# SCP domain-containing protein (Hyphomicrobiales): nanobody interface mutants

The binder covers a mostly apolar patch of the target: L105 on a strand, L116 on a helix, and L82 in a nearby loop. Polar and charged groups ring this patch: T108 and T109 in a loop, E119 at the end of the helix, and E143 in another loop. The target is an SCP domain-containing protein from Hyphomicrobiales, and the binder is a nanobody. Both the structures and the binding changes here are computed, and nothing has been measured at the bench.

Residues are numbered sequentially along each chain as shown.

Target sequence: MTPRVDRRFAILLPLALIAGCASPRRRSFSGTPVLRPVDAKAAAAAISSYRRRSGLGAVRPDQILTTAAEQQARAVAAAGDLSHGDFAGRMERLGQDAAWENLALGPTTIAGVIQLWRESPGHDRNLLMRDATRIGIARVDAEAPYWALVLAR

Starting binder, the first parent sequence: QVQLVESGGGLVQPGGSLRLSCAASGIDFIPLAMGWYRQAPGKQRELVARSLLYDGTEYADSVKGRFTISRDNDKSTVYLQMNSLKPEDTAVYYCNIIGRSRDTDPQFMSWGQGTQVTVSS

A model of the two together, with the target as the first chain:
């Protein structure tokens, strides 16, 4: 059984790989990114409430997925770039046969980050994956909050 | 690419006021967050105020009641009204914008060049 991974986000970053011109300058963040607590039960409840309106099952927090989300939030915060990287490889190493990932920058609340994902069609599709039953969510603060959400079967 | 033009910095006496502006230009985008950070010599850059599309506004504790952020989405411009200025407000102030194109493209972040605010003691 091959893991199912949403490849749309990995394909959407060709610009950074091919550009031979001057890359956009990023202002350096002079502090260390800081993991911030996220109420995983509240996040799961909010996502489950949204899913229920579409006739979908609830999701619940999962510690393996939470650790994965923390690692990814740290990685994107350190890079200053919302790249999924090798998401499929990460999920395969964690034994997840179907998983999806949303990333965001800027929101300061669970409600705000969920609303931002709902207003983006690709991210919204991941929130509404019929097979998803578990989530992990994390926030790492650098120049602004970086968020990672992992959903899995 | 979004370009940011900051204005309104300068020298002011304690108790005075300044209004910072930051106008974004270039491509069209949805302004998800617009805000101001500052960095004093020898200190880390810190958030001063931020206006979020879905989360309202956020202020550093040290500026609450004295500073007001506002935004004009039609002009893609963010303002910081700074009242009751104190010497500890002396810093370079940076505009910051987080945006998304109208499609499902990834979010981007842009910074201004910074504008000096000096409050004489």
């Amino acid at each position: 059984m091959t893991p199912r991974v949403d490849r749309r986000f990995a394909i959407l970053l060709p610009l950074a790989l091919i550009a031979g011109c001057a890359s956009p300058r990023r202002r350096s963040f002079s502090g260390t990114p800081v993991l911030r607590p996220v109420d995983a039960k509240a996040a799961a409840a909010a996502i489950s409430s949204y899913r229920r309106r579409s006739g979908l099952g609830a999701v619940r927090p999962d510690q393996i997925l939470t650790t994965a989300a923390e690692q990814q939030a740290r990685a994107v915060a350190a890079a200053g770039d919302l790249s999924h990287g090798d998401f499929a490889g990460r999920m395969e190493r964690l034994g997840q046969d179907a998983a999806w990932e949303n990333l965001a920058l800027g929101p300061t609340t669970i409600a705000g980050v969920i609303q931002l994902w709902r207003e983006s069609p690709g991210h919204d599709r991941n929130l509404l994956m019929r097979d998803a039953t578990r989530i992990g969510i994390a926030r790492v603060d650098a120049e602004a909050p970086y968020w990672a959400l992992v959903l899995a079967r | 690419q979004v370009q940011l033009v900051e204005s309104g910095g300068g020298l002011v006496q304690p108790g005075g006021s300044l209004r910072l502006s930051c106008a974004a230009s270039g491509i069209d985008f949805i302004p998800l967050a617009m805000g101001w950070y500052r960095q004093a010599p020898g200190k880390q850059r810190e958030l001063v105020a931020r206006s979020l599309l879905y989360d309202g506004t956020e202020y550093a504790d040290s500026v609450k009641g004295r500073f007001t952020i506002s935004r004009d989405n039609d002009k893609s411009t963010v303002y910081l009204q700074m009242n009751s200025l104190k010497p500890e407000d002396t810093a370079v102030y940076y505009c910051n914008i987080i945006g998304r194109s109208r499609d499902t493209d990834p979010q981007f972040m842009s910074w201004g060049q910074g504008t000096q605010v000096t409050v004489s003691s």

In the starting model, the binder's L32 (CDR1) and Y54 (CDR2) meet the helix, D55 (CDR2) bonds to the threonine loop, and I98 and Q107 (CDR3) cover L105. Y37, M109 and W111 reach E143.

## 1. L32->K and Y54->F

This mutant combines L32->K in CDR1 with Y54->F in CDR2. It is predicted to destabilize the complex strongly, so the parent sequence stays. In the parent, L32 rests against the target's L116, while Y54 touches Q115, L116 and E119. The mutant has no reliably modelled interface to compare. One likely problem is the lysine, which brings a positive charge to an apolar leucine.

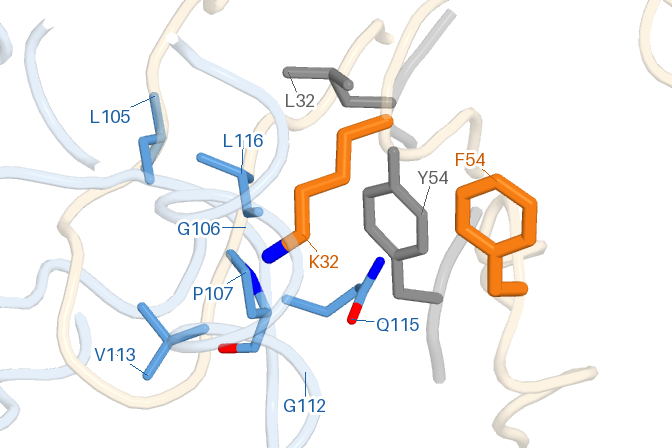
Close-up of the binder mutations L32->K and Y54->F laid onto the parent pose, old side chains gray, new ones orange, and target residues including L105, Q115 and L116 blue. The close-ups each come from a single predicted structure, whose polar contacts are dashed; the text goes by what most predictions agree on, which may be fewer bonds.

## 2. Y54->T, E58->Y and R100->Y

Two CDR2 mutations, Y54->T and E58->Y, join R100->Y in CDR3. Computed binding goes down sharply, and the parent sequence is kept. Y54 lies along the target's helix; E58 grazes T108, and R100 sits lightly against L116, E119 and S120. The binder can no longer be placed with confidence. Threonine is much smaller than tyrosine, so it probably covers less of the helix, though the other two changes may matter as much.

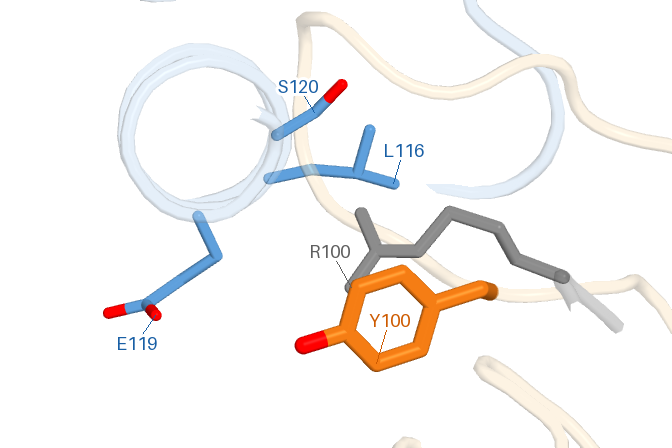
Close-up of the binder mutation R100->Y laid onto the parent pose, with target residues L116, E119 and S120.

## 3. L32->Y and D55->G

Here L32->Y in CDR1 is paired with D55->G in CDR2. The pair is predicted to be highly deleterious and is not carried forward. D55 hydrogen-bonds to the backbone of the target's T108 and to T109, and L32 touches L116. Glycine has no side chain to make D55's bonds, which is a plausible reason for the loss. The tyrosine at 32 is not tested separately, and the mutant's own pose is too uncertain to read.

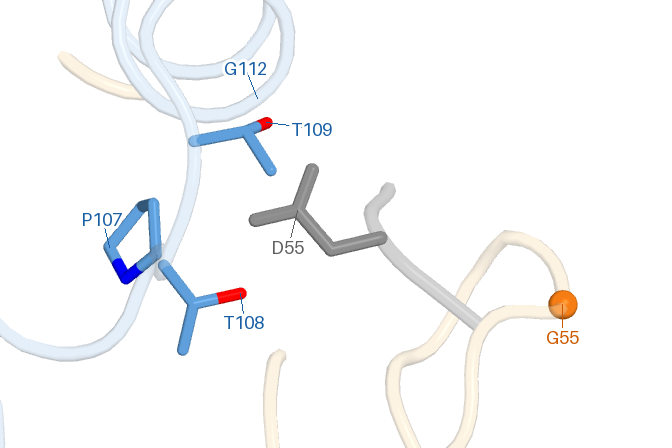
Close-up of the binder mutation D55->G laid onto the parent pose, with target residues P107, T108, T109 and G112.

## 4. Y54->F, I98->V and R100->Q

The mutations are Y54->F in CDR2 with I98->V and R100->Q in CDR3. Together they are computed to be very unfavorable, and the parent sequence stands. Each looks modest: phenylalanine lacks only tyrosine's hydroxyl, valine is slightly smaller than the isoleucine that covers the target's L105, and glutamine is polar but uncharged. Losing R100's positive charge near the acidic E119 may contribute. No trustworthy contacts survive to show which change does the damage.

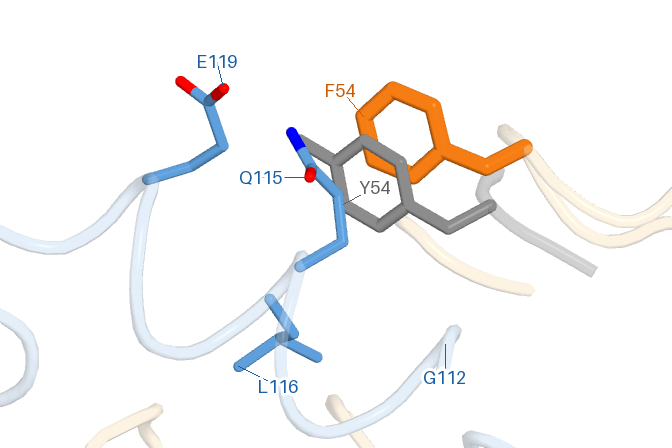
Close-up of the binder mutation Y54->F laid onto the parent pose, with target residues G112, Q115, L116 and E119.

## 5. D55->N and Q107->Y

This mutant carries D55->N in CDR2 and Q107->Y in CDR3. It is predicted to weaken binding greatly, so neither mutation is kept. Q107 sits against the target's L82, A104 and L105 and hydrogen-bonds to the backbone of L105; D55 holds T108 and T109. Tyrosine lacks the amide group of glutamine, which may cost the L105 bond. Asparagine is close to aspartate in size but uncharged, and its share of the loss is unknown.

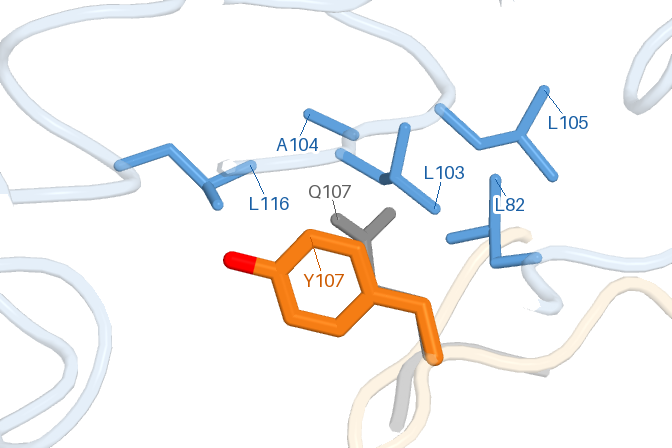
Close-up of the binder mutation Q107->Y laid onto the parent pose, with target residues L82, L103, A104, L105 and L116.

## 6. L52->F and Y54->E

Both mutations are in CDR2: L52->F and Y54->E. The complex is predicted to be strongly destabilized, leaving the parent sequence in place. L52 touches the target's T108, and Y54 contacts Q115, L116 and E119. Glutamate at 54 puts a negative charge near the target's own E119, so repulsion is a reasonable suspect. Phenylalanine at 52 is also bulkier than leucine, and the uncertain model cannot separate the two effects.

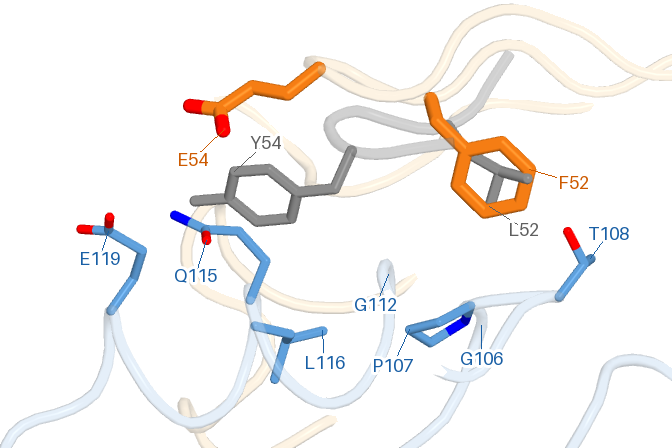
Close-up of the binder mutations L52->F and Y54->E laid onto the parent pose, with target residues including T108, Q115, L116 and E119.

## 7. L53->R, T57->N and S101->D

L53->R and T57->N alter CDR2, while S101->D alters CDR3. Computed binding falls steeply, and the parent sequence is unchanged. None of the three original residues has a lasting contact with the target, so no known interaction is removed. The mutations add a positive charge at 53 and a negative one at 101, yet the binder has no dependable placement afterwards. The contacts do not explain this result.

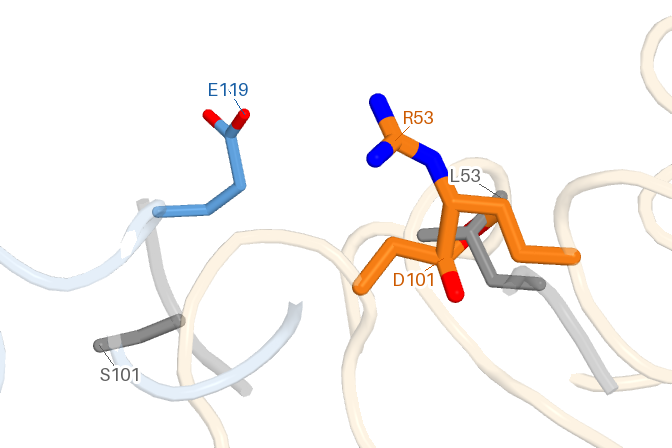
Close-up of the binder mutations L53->R and S101->D laid onto the parent pose, with target residue E119.

## 8. L32->F, L52->T and D55->P

L32->F in CDR1 is combined with L52->T and D55->P in CDR2. This mutant is predicted to be strongly deleterious and is dropped. All three parent residues are at the interface: L32 on the target's L116, L52 on T108, and D55 bonded to T108 and T109. Proline's side chain has no polar group to replace aspartate's hydrogen bonds, which probably hurts. Phenylalanine keeps position 32 apolar, but its effect is hidden by the other changes.

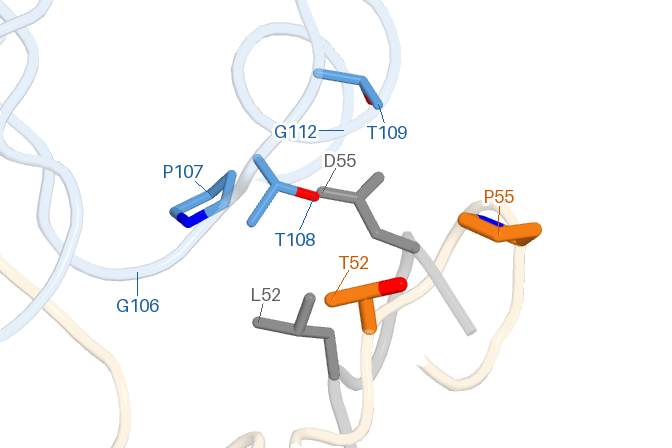
Close-up of the binder mutations L52->T and D55->P laid onto the parent pose, with target residues including P107, T108 and T109.

## 9. F29->Y, L32->I and T104->N

This mutant has F29->Y and L32->I in CDR1 and T104->N in CDR3. It is predicted to stabilize the complex, and all three mutations enter the parent sequence. I32 still touches the target's L116, as L32 did; isoleucine is also aliphatic and similar in size, which may be why the contact survives. Positions 29 and 104 have no steady target contact before or after. The pose shifts, and the binder's M109 now also meets A144. The gain cannot be assigned to any one mutation.

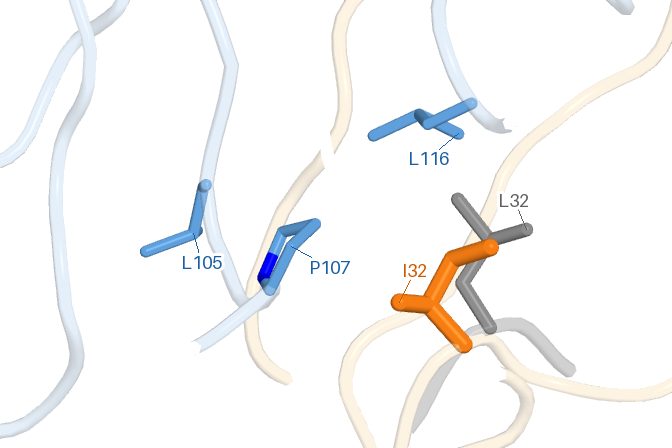
Close-up of the binder mutation L32->I, with target residues L105, P107 and L116.

## 10. L52->K and F108->L

L52->K in CDR2 is tested with F108->L in CDR3. The pair is predicted to be neutral, so the parent sequence remains as it was. K52 keeps the contact with the target's T108 and adds a hydrogen bond to it, while L108 loses the slight touch that F108 had on L105. The pose moves, and the binder's D55 gains contacts with P107 and G112. These gains and losses may roughly cancel.

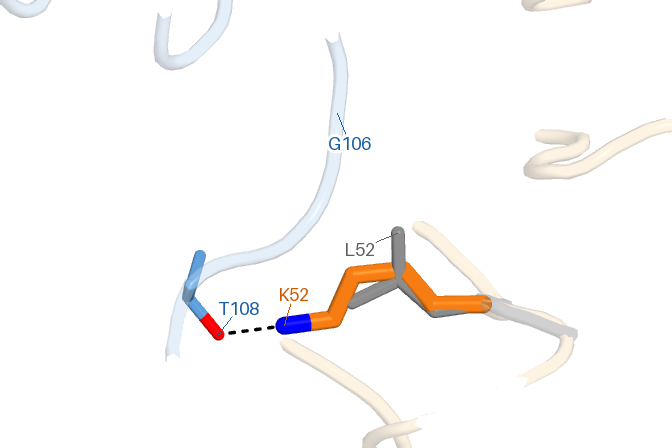
Close-up of the binder mutation L52->K, with the old binder laid onto the new pose and target residues G106 and T108.

## 11. I32->T and D55->Y

The newer isoleucine is replaced by I32->T in CDR1, alongside D55->Y in CDR2. Computed binding drops severely, and both mutations are discarded. In the parent, I32 covers the target's L116, and D55 hydrogen-bonds to T108, including its backbone, and to T109. Tyrosine is far larger than aspartate and carries no charge, so it probably suits the threonine loop poorly. Threonine at 32 is more polar than isoleucine, but the model is too unsure to divide the blame.

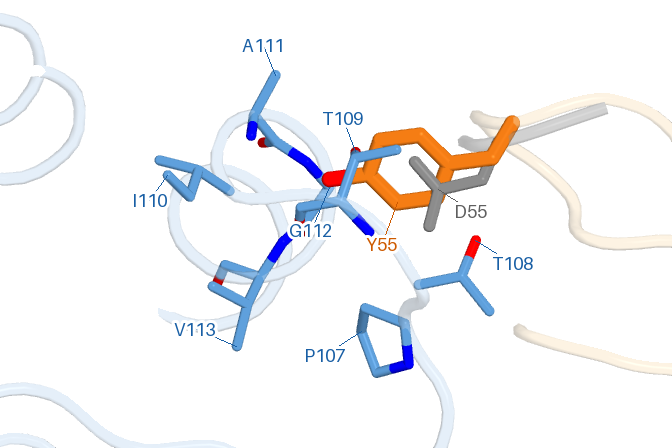
Close-up of the binder mutation D55->Y laid onto the parent pose, with target residues including P107, T108, T109 and G112.

## 12. L53->R and G56->P

Both mutations lie in CDR2: L53->R and G56->P. They are predicted to strengthen binding greatly and join the parent sequence. L53 has no steady partner, whereas R53 forms a salt bridge with the target's E119. That pairing of opposite charges plausibly helps, although arginine at 53 also appears in the failed seventh mutant. P56 makes no steady contact itself, but neighboring D55 now reaches P107. How much the proline contributes is unresolved.

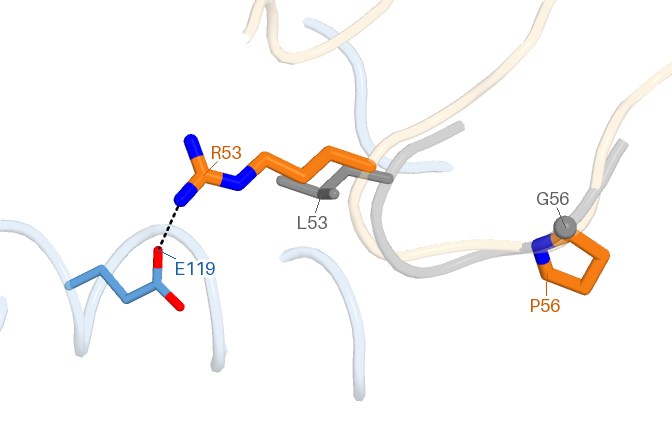
Close-up of the binder mutations L53->R and G56->P, with target residue E119.

## 13. R53->K and P106->T

R53->K in CDR2 comes with P106->T in CDR3. The mutant is computed to be favorable, and both mutations are carried forward. Lysine keeps the positive charge at 53 but only grazes the target's E119, without the salt bridge R53 made. P106 touches L82, while T106 has no steady contact. On paper the interface loses interactions, so the contacts do not account for the gain, nor do they show which mutation brings it.

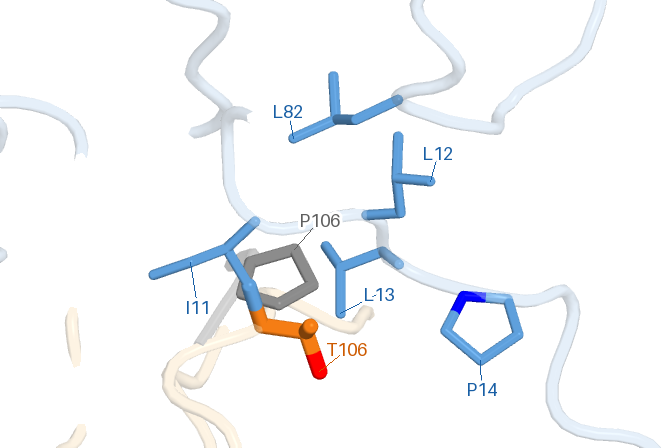
Close-up of the binder mutation P106->T, with target residues I11, L12, L13, P14 and L82.

## 14. D55->G, N104->S and T106->F

D55->G in CDR2 is joined by N104->S and T106->F in CDR3. The complex is predicted to be strongly destabilized, and the parent sequence holds. This time the mutant can be placed, in a shifted pose. G55 loses every contact D55 made with the target's P107, T108 and T109, a likely cause given that glycine has no side chain. F106 only skims D81 and L82, S104 touches nothing steadily, and a new contact between the binder's D105 and H123 does not make up the difference.

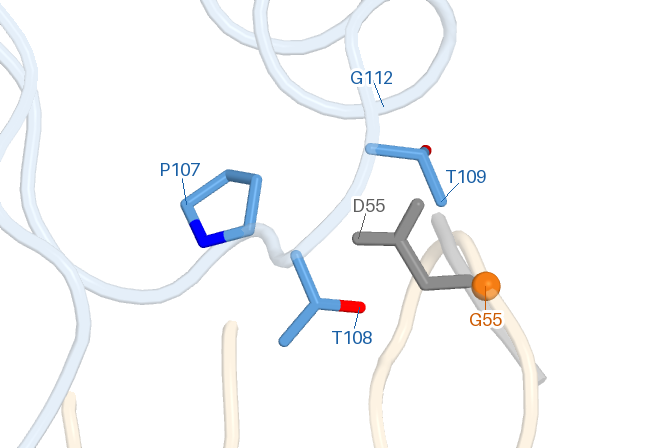
Close-up of the binder mutation D55->G, with target residues P107, T108, T109 and G112.

## 15. D55->P and T106->V

This mutant pairs D55->P in CDR2 with T106->V in CDR3. It is predicted to be severely deleterious, so the parent sequence is retained. D55 bonds to the target's T108 and T109 and touches P107; T106 has no steady contact to lose. As in the eighth mutant, proline offers no polar side-chain group for those bonds, the likelier source of trouble. Valine's role stays open, because the resulting pose is unreliable.

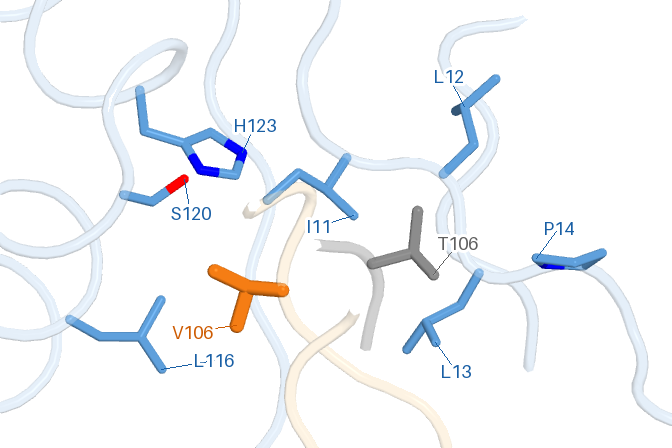
Close-up of the binder mutation T106->V laid onto the parent pose, with target residues including L12, L116, S120 and H123.

## 16. D55->T, D105->Y and Q107->V

D55->T in CDR2 accompanies D105->Y and Q107->V in CDR3. Binding is predicted to weaken drastically, and none of the mutations is kept. Three anchors change at once: D55 on the threonine loop, D105 hydrogen-bonded to the target's S120, and Q107 bonded to the backbone of L105 and resting on L82. Valine cannot hydrogen-bond through its side chain, so the L105 bond is probably lost. The separate costs cannot be told apart.

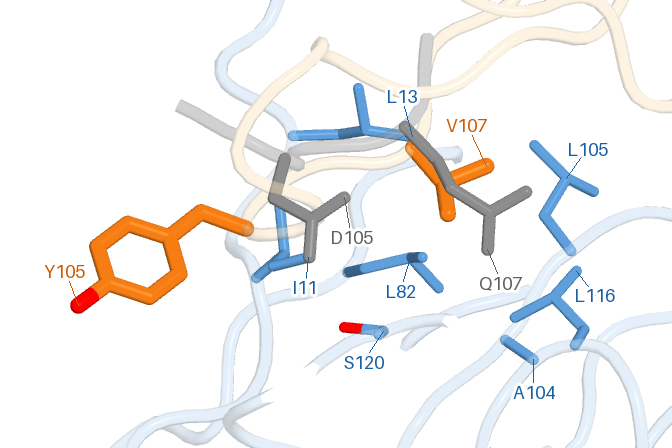
Close-up of the binder mutations D105->Y and Q107->V laid onto the parent pose, with target residues including L82, L105, L116 and S120.

## The resulting design

The best design is the thirteenth mutant, predicted to bind far more strongly than the start. It carries F29->Y, L32->I, L53->K, G56->P, T104->N and P106->T.

Final binder sequence: QVQLVESGGGLVQPGGSLRLSCAASGIDYIPIAMGWYRQAPGKQRELVARSLKYDPTEYADSVKGRFTISRDNDKSTVYLQMNSLKPEDTAVYYCNIIGRSRDNDTQFMSWGQGTQVTVSS

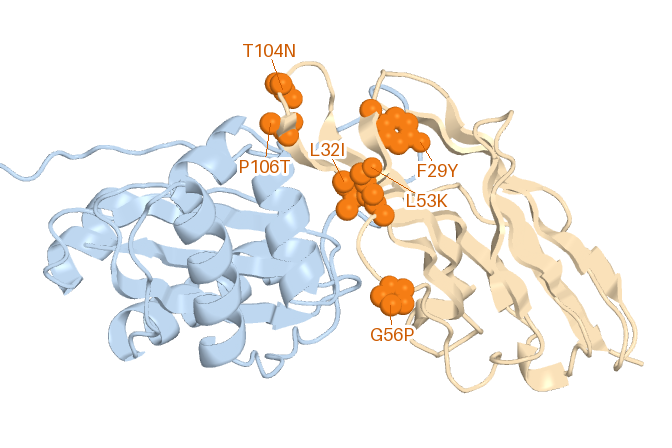
The whole final complex, with the target pale blue, the binder pale orange, and the side chains that differ from the start as orange spheres.

## What this target wants from a binder

The predictions most consistently favor aspartate at binder position 55, facing the target's P107, T108 and T109. Glycine, asparagine, proline, tyrosine and threonine all appear there in strongly unfavorable mutants, though never alone.

Against L116, they favor a compact aliphatic side chain at 32: isoleucine does well, while lysine, threonine, phenylalanine and tyrosine occur only in losing combinations. Tyrosine is the safest choice at 54, where it spans the helix and hydrogen-bonds to E119 in the final model. Phenylalanine, threonine and glutamate fare badly there, again in company. Position 52 accepts leucine or, in a neutral pair, lysine.

In CDR3, the predictions support keeping I98 on L105, R100 near E119, D105 on S120, and Q107 on L82 and L105. At 53, a positive charge near E119 is promising but depends on its companions. Threonine at 106 belongs to the best design; phenylalanine and valine there appear only in losing mutants. Y37, R45, R50 and W111 all engage E143 in the final model, but they are never varied, so their importance is only inferred.

The main things to avoid are removing the aspartate at 55, placing negative charge beside E119, and changing several anchors at once.